# Side-chain substitutions in a nanobody designed against CutA

The target was the divalent-cation tolerance protein CutA.

Target sequence: MILVTAPKGKGVEIARKLVEARIAACVNVGNVKSIYWWQGKIEEDDEEILVIKTRLELVDKIVEYVKRIHPYQVPEIIILPIIGGYEEYLRWVRENTRK

Starting nanobody, numbered sequentially rather than by an antibody scheme: QVQLVESGGGLVQAGGSLRLSCAASGSISSIFSMGWYRQAPGKERELVAAIRIGGGTTYYADSVKGRFTISRDNAKNTVYLQMNSLKPEDTAVYYCAAELGRYDPPYWGQGTQVTVSS

A model of the two together, with the target as the first chain:
Amino acid sequence: MILVTAPKGKGVEIARKLVEARIAACVNVGNVKSIYWWQGKIEEDDEEILVIKTRLELVDKIVEYVKRIHPYQVPEIIILPIIGGYEEYLRWVRENTRK
Amino acid sequence: QVQLVESGGGLVQAGGSLRLSCAASGSISSIFSMGWYRQAPGKERELVAAIRIGGGTTYYADSVKGRFTISRDNAKNTVYLQMNSLKPEDTAVYYCAAELGRYDPPYWGQGTQVTVSS
Repeated sequence: MILVTAPKGKGVEIARKLVEARIAACVNVGNVKSIYWWQGKIEEDDEEILVIKTRLELVDKIVEYVKRIHPYQVPEIIILPIIGGYEEYLRWVRENTRK
Repeated sequence: QVQLVESGGGLVQAGGSLRLSCAASGSISSIFSMGWYRQAPGKERELVAAIRIGGGTTYYADSVKGRFTISRDNAKNTVYLQMNSLKPEDTAVYYCAAELGRYDPPYWGQGTQVTVSS
């Protein structure tokens, strides 16, 4: 599973490209509030979060693809292992990603 | 590829005003922040003013607070620096900077000279 944060209005395009390339089985796109320090002040943004479901073997391909198409030079990309789940869903993920 | 084009520099008498403009163009989907740095001869480049494009939060160096105002026109990807009550100490090359993401290294303009005579 990979988490990517995108600017408001950009997450769906990235998600579509990942699914079209068959390197992700599914991408959820959600709204998030990002809260962080900027120039000595706490700043807030409305952004989008991508929850990318894929096989472990495709993680590096996803990272490289996101780096090429993401509007930021240093995007937030975080990799989380899936330690388990509903077996039929996990099989669906394997079947819907390229070899 | 982002290009930054500054304008509005020049020579002005102490106590006078100038307005700098910086337009961002190129392959731009969004901009996180824009700002102005300055560098006098023999000194390090310093941040003068910055603005968050999304939220509108501003920052000013202490040396310019109350005299300089940064503003934006998001439709044109342009920021302005209104410089009032100029002092000879404000003499420097002023550089526009833009960050596309909050962790990105900035893109830089070529700079515009501001000279304040006494």

All structures and all changes in binding described here were computed, and none was checked by measurement.

## 1. G54R

The first variant introduced G54R in CDR2, where the glycine had no consistent contact with CutA. It ranked about level with the starting design, which remained the current lead. The arginine formed a salt bridge with target D46 and a hydrogen bond to its backbone, but also lay near the positively charged target K8. Attraction and repulsion may have roughly cancelled.

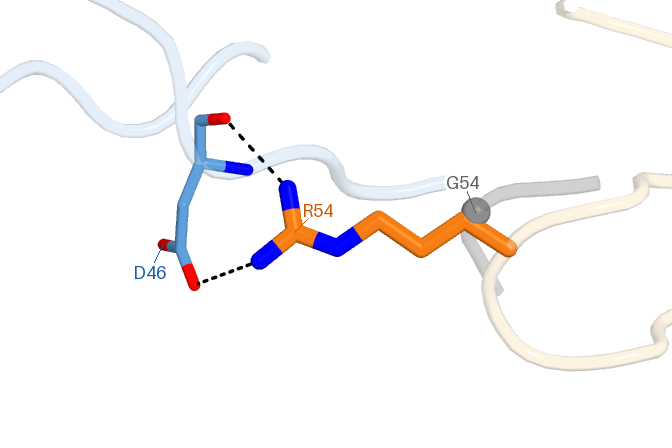
G54R beside target D46, with the old side chain in gray, the new one in orange and target residues in blue. In every panel, a dashed line is a polar contact in that particular model; some don't hold up in repeat predictions, and the text doesn't count them.

## 2. F32Y, S33Y and R52K

This variant combined F32Y and S33Y in CDR1 with R52K in CDR2. All three original residues touched target W38. F32 also packed against target Y36, while R52 hydrogen-bonded to Y36 and formed salt bridges with target E43 and D45.

The combination ranked worse and was dropped. No reliable complex was modelled, so the cause was uncertain. The tyrosines may have crowded target W38, or lysine may have failed to reproduce arginine's spread of hydrogen bonds.

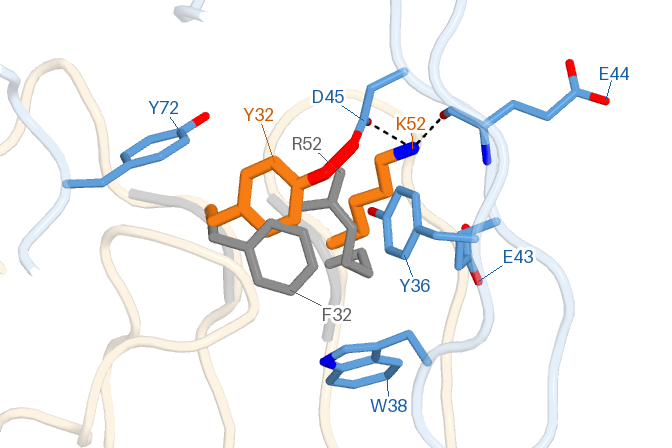
R52K and F32Y with target Y36, W38, E43, D45 and Y72.

## 3. G55K and D104S

G55K replaced a CDR2 glycine that grazed target E43. D104S replaced a CDR3 aspartate that packed against target Y72 and Q73 and hydrogen-bonded to the backbone of Q73 and V74.

Together they were predicted to be harmless but no improvement, and neither was kept. K55 formed salt bridges with target E43 and D45, while S104 retained only the packing on Q73. Binder L100 gained a backbone hydrogen bond with target Q73 as binder Y107 lost its bond to that residue. Gains and losses plausibly balanced.

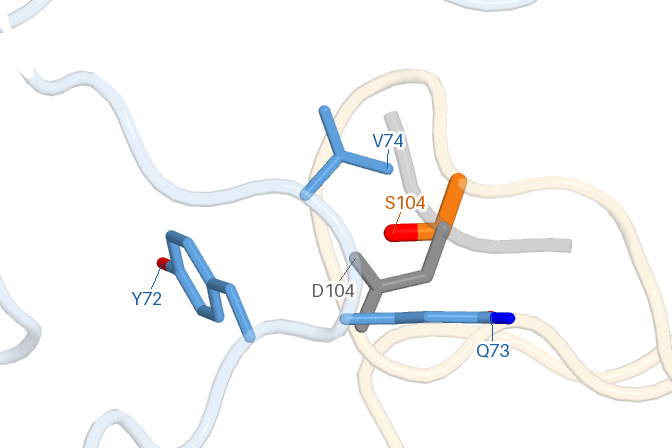
D104S with target Y72, Q73 and V74.

## 4. S30V

In CDR1, S30V altered a serine that only brushed target P7 and Y72. Predicted affinity was higher, and this variant became the current lead. The valine packed against both target rings. Its branched, nonpolar side chain probably filled this hydrophobic spot better than a small hydroxyl-bearing one could.

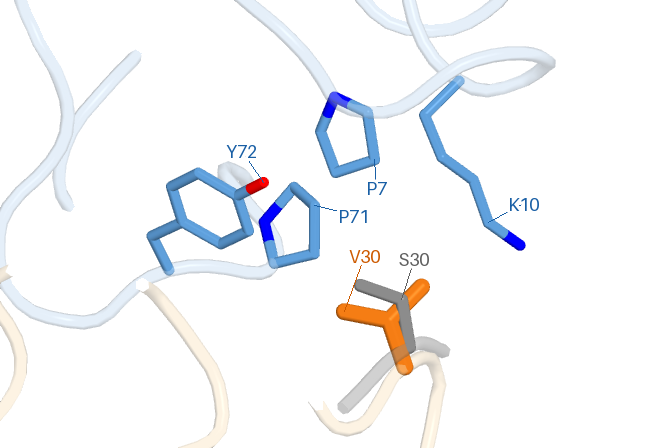
S30V with target P7, K10, P71 and Y72.

## 5. D104Y

D104Y put an aromatic ring in place of the aspartate that lay against target Y72 and Q73 and bonded to the adjoining backbone. The variant ranked far lower than the current lead and was discarded. Its placement on CutA could not be modelled with confidence. Since serine had been tolerated in variant 3, excess bulk seemed a likelier cause than loss of the aspartate's hydrogen bonds.

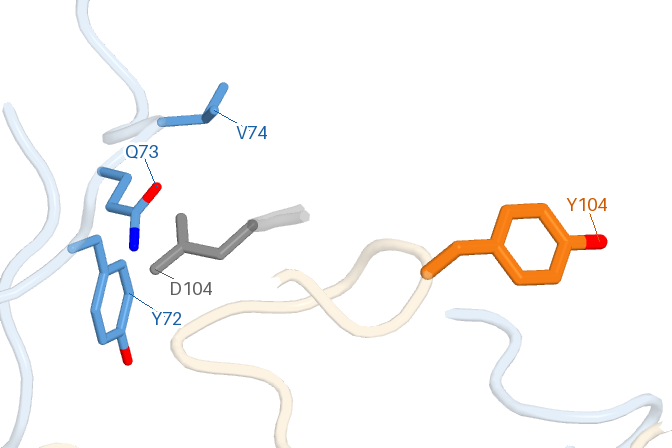
D104Y, laid onto the earlier design's pose, with target Y72, Q73 and V74.

## 6. F32V, Y103K and D104I

F32V removed the ring that packed on target Y36 and W38, Y103K removed the one on target V74, and D104I replaced the aspartate beside target Q73. The result was predicted to bind much more weakly and was not retained. No dependable binding geometry emerged. Lost aromatic packing and a bulkier residue at position 104 were both plausible causes, but could not be separated.

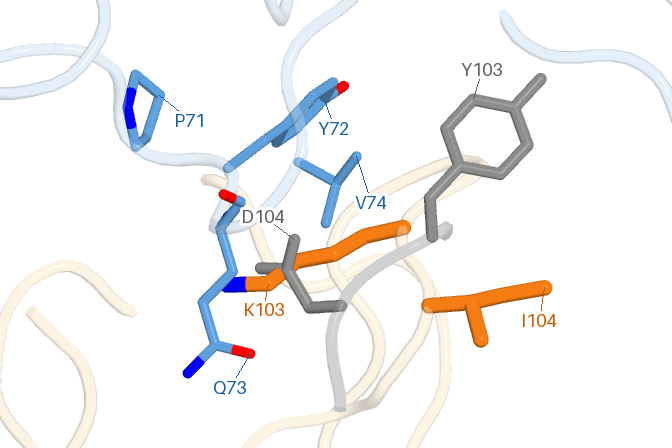
D104I and Y103K with target P71, Y72, Q73 and V74.

## 7. R52L, T58L and R102P

R52L and R102P removed arginines that formed salt bridges, the first with target E43 and D45 and the second with target E47. T58L changed a CDR2 residue whose backbone hydrogen-bonded to target K41.

This set ranked lower, leaving the current lead unchanged. L52 still packed on target W38 and E43, and P102 on target Y36 and Y72, but the salt bridges were gone and L58 made no lasting contact. Nonpolar packing apparently did not compensate for the lost charge pairing on this acidic surface.

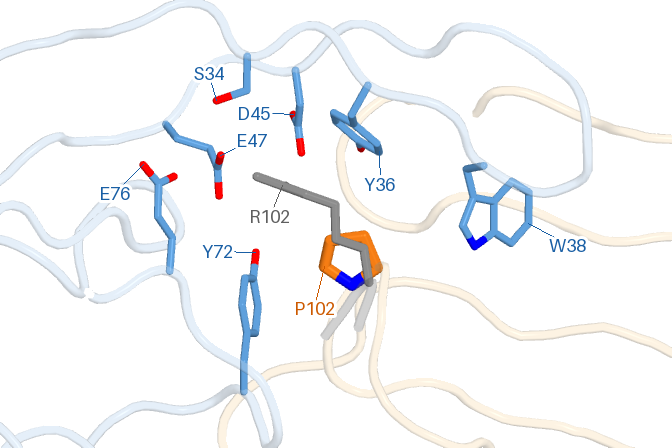
R102P with target residues including Y36, E47, Y72 and E76.

## 8. G55I, E99K and P105R

G55I in CDR2 was combined with E99K and P105R in CDR3. Neither G55 nor E99 had a persistent target contact, whereas P105 packed on target Q73.

The variant ranked higher, and all three substitutions entered the current lead. I55 packed against target E43, and binder Y59 gained contact with target W38. K99 remained out of contact, and R105 only skimmed target Q73. The added packing may have helped, as may a more positive charge facing an acidic site, but no substitution could be credited individually.

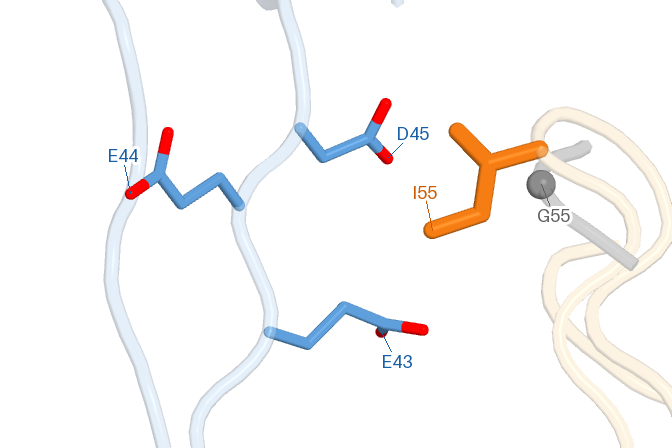
G55I with target E43, E44 and D45.

## 9. G54R

G54R was tested again in the updated nanobody, where G54 still made no regular contact. This time it was predicted to be helpful and was carried forward. The arginine remained near target K8, but its salt bridge was now with D45 instead of D46. The neighboring binder I55 may have steered it toward a better partner, which would explain why the same substitution fared differently in variant 1.

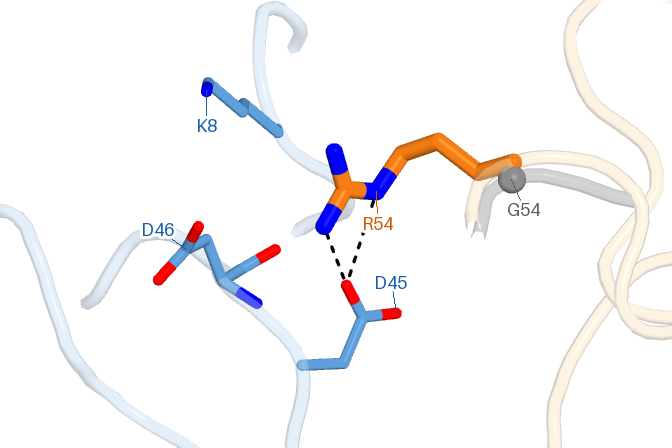
G54R with target K8, D45 and D46.

## 10. R52Y and T57N

R52Y replaced the arginine that engaged target Y36, W38, E43 and D45, and T57N replaced a CDR2 threonine resting on W38. Predicted affinity was far lower, so both were rejected.

Y52 touched the same target residues and hydrogen-bonded to Y36 and D45, but could form no salt bridges. N57 bonded to target E43 instead of packing on W38, and binder I55 and Y59 also lost packing. The missing positive charge probably mattered despite the many remaining contacts.

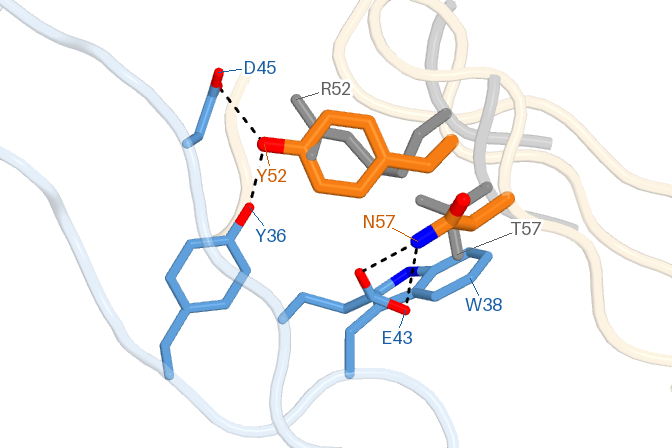
R52Y and T57N with target Y36, W38, E43 and D45.

## 11. R54S and D104H

R54S removed the arginine paired with target D45, while D104H placed a ring at the position next to target Y72, Q73 and V74. The pair ranked far worse and was set aside. The modelled arrangement was too uncertain to interpret, although the result was consistent with both the benefit of R54 and limited room at position 104.

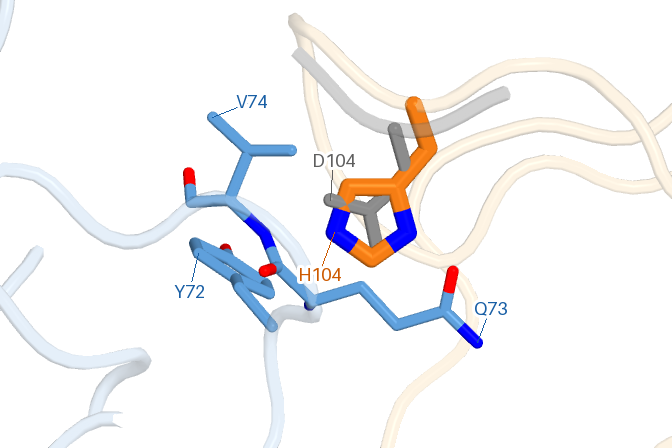
D104H with target Y72, Q73 and V74.

## 12. G101M

G101M added a side chain to a CDR3 glycine in marginal contact with target Y72. It was predicted to be very harmful and was not kept. M101 and binder Y103 both packed on target Y72, while binder V30 lost its hold on target P71 and Y72. The methionine seemed to displace a useful contact, and the loop may also have needed glycine's backbone freedom.

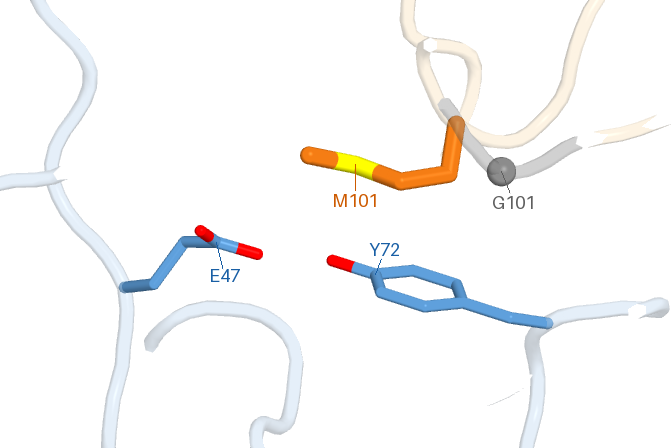
G101M with target E47 and Y72.

## 13. I51V, R52H and R54L

Three CDR2 substitutions were made together: I51V at a residue that grazed target W38, and R52H and R54L at the arginines paired with target E43 and D45. The variant fell far lower in the ranking, and the current lead stood.

V51 behaved much like isoleucine. H52 kept the hydrogen bond to target Y36 and the packing on W38 but formed no salt bridge, and L54 found no stable partner. Leaving the target's acidic pair without these countercharges was the likeliest explanation.

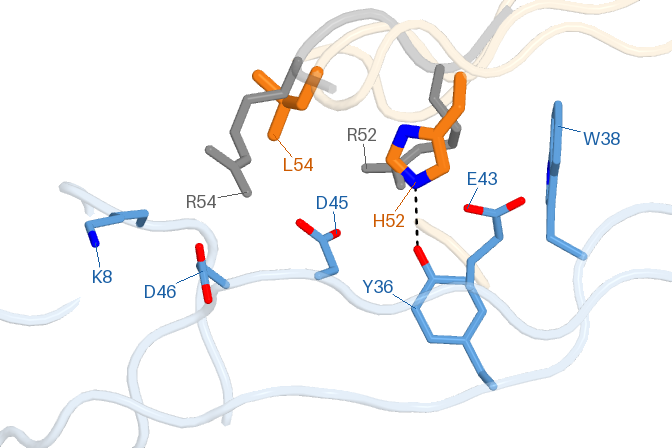
R52H and R54L with target K8, Y36, W38, E43, D45 and D46.

## 14. R54K, L100W and D104F

R54K changed the partner of target D45, L100W enlarged a CDR3 residue lightly touching target P71 and Y72, and D104F replaced the aspartate bonded to the target backbone. Much weaker binding was predicted, and none was adopted. There was no trustworthy model of the complex. Two large rings may have overfilled the space along target residues 71 to 74, so little could be concluded about the lysine.

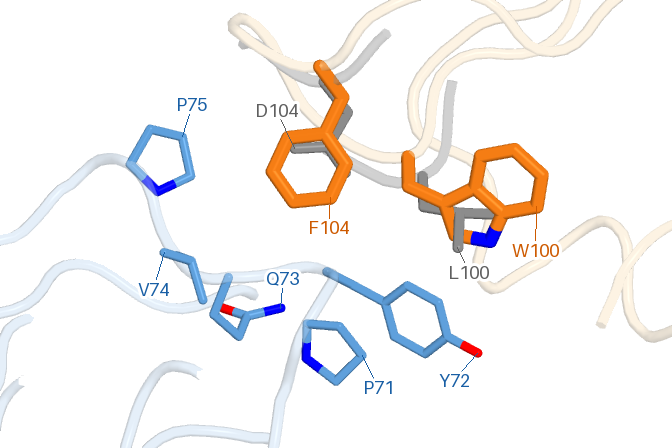
D104F and L100W with target P71, Y72, Q73, V74 and P75.

## 15. T57S

T57S removed a methyl group from the threonine packed on target W38. The ranking was essentially unchanged, and the current lead kept its threonine. Serine preserved the W38 contact and hydrogen-bonded to target E43, suggesting that either small hydroxyl-bearing residue suited this position.

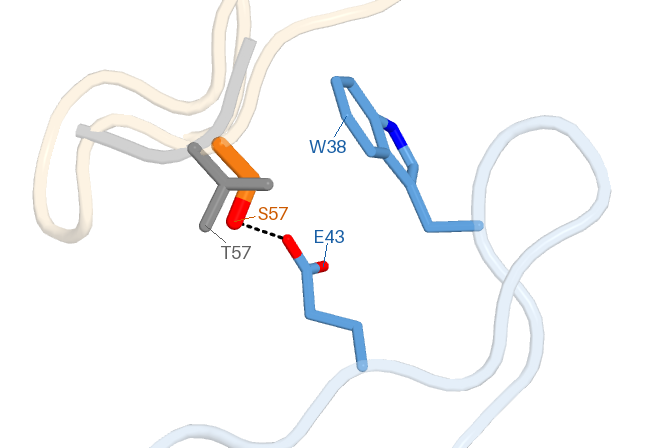
T57S with target W38 and E43.

## 16. Y59E and G101P

Y59E replaced a CDR2 tyrosine packed on target W38 and Q39, and G101P replaced the glycine near target Y72. This variant ranked far worse and was abandoned, with no confidently modelled complex. Glutamate may have been a poor exchange for a ring near an acidic surface, and proline may have distorted CDR3. Methionine had also fared badly at position 101.

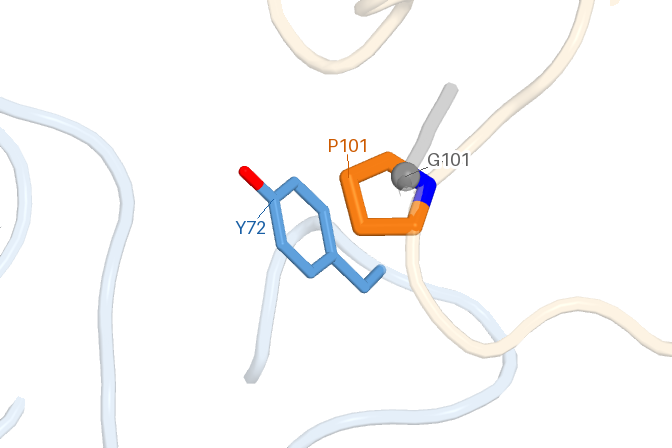
G101P, laid onto the earlier design's pose, with target Y72.

## 17. Y103P and D104A

Y103P changed the tyrosine packed on target V74, and D104A shortened the aspartate that hydrogen-bonded to the backbone of target Q73 and V74. The variant was predicted to bind more tightly and became the current lead.

P103 still packed on target V74, and A104 on Q73. As in variant 3, binder L100 gained a backbone-to-backbone hydrogen bond with Q73 while binder Y107 lost its bond. Binder V30 and F32 also reached target K10 and Y72, respectively. The smaller residues probably let the loops settle closer, though their separate contributions were unknown.

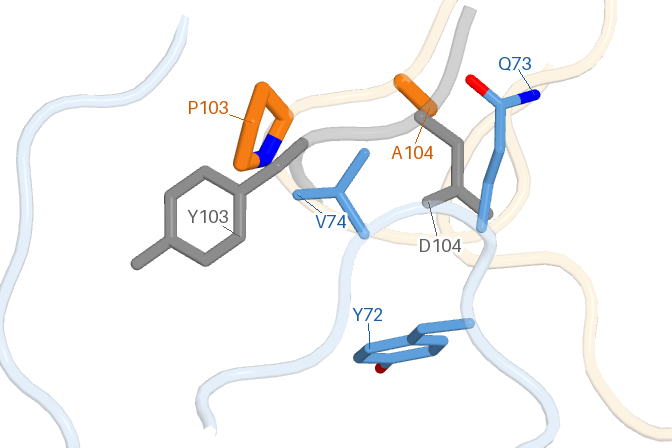
D104A and Y103P with target Y72, Q73 and V74.

## 18. I55K

I55K put a positive charge in place of the isoleucine packed on target E43 and D45. It ranked worse, so I55 was retained. The lysine hydrogen-bonded to the backbone of target E44 but, unlike in variant 3, formed no salt bridge. Binder R54 lost its bridge to target D45, and binder R52 its packing on E43. With two arginines already nearby, another positive charge may have disturbed the existing pairings.

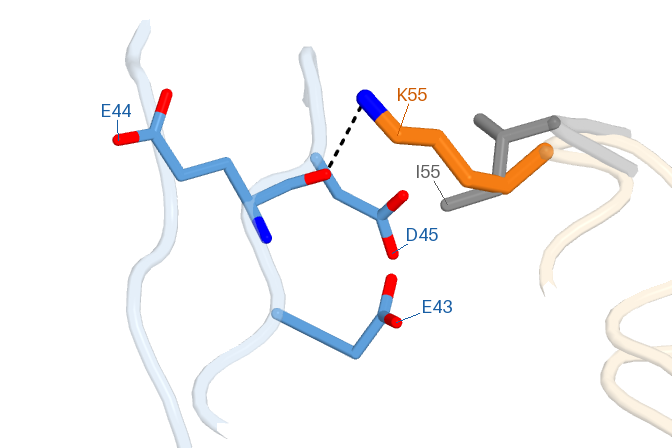
I55K with target E43, E44 and D45.

## The final design and the preferences of CutA

The best design overall was variant 17, which carried S30V, G54R, G55I, E99K, Y103P, D104A and P105R. It ranked far better than the starting nanobody, and its interface was predicted with confidence.

Final sequence: QVQLVESGGGLVQAGGSLRLSCAASGSISVIFSMGWYRQAPGKERELVAAIRIRIGTTYYADSVKGRFTISRDNAKNTVYLQMNSLKPEDTAVYYCAAKLGRPARPYWGQGTQVTVSS

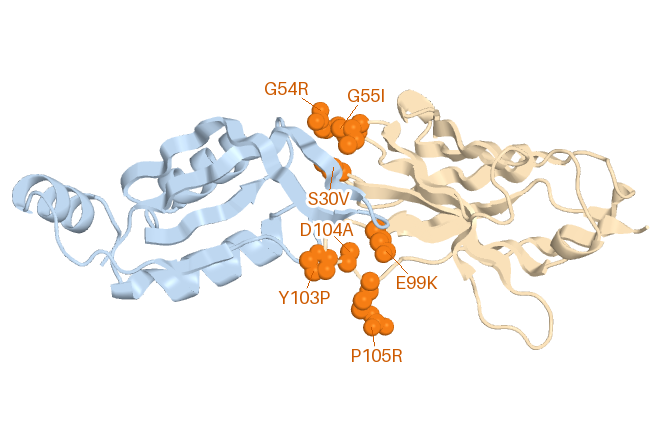
The whole final complex, with CutA in pale blue, the nanobody in pale orange and side chains that differ from the start as orange spheres.

On the target's strands, the predictions favored packing around Y36 and W38, supplied by binder F32, A50, R52, Y59 and a small hydroxyl-bearing residue at position 57. They also favored arginines opposite the acidic residues: binder R52 with target E43 and D45, R54 with D45, and R102 with E47. Every variant that replaced R52 ranked lower, although each carried other substitutions too. Beside R52 and R54, isoleucine was preferred to lysine at position 55.

At the target's loops, the predictions favored compact side chains. Binder V30 fitted against target P7, K10, P71 and Y72. Binder P103 and A104 lay on target V74 and Q73, while the backbones of binder L100 and R105 hydrogen-bonded to Q73.

The changes to avoid, by these predictions, were bulky residues at binder position 104, replacement of G101, removal of the arginines facing the acidic patch, and a further positive charge crowded in beside R52 and R54.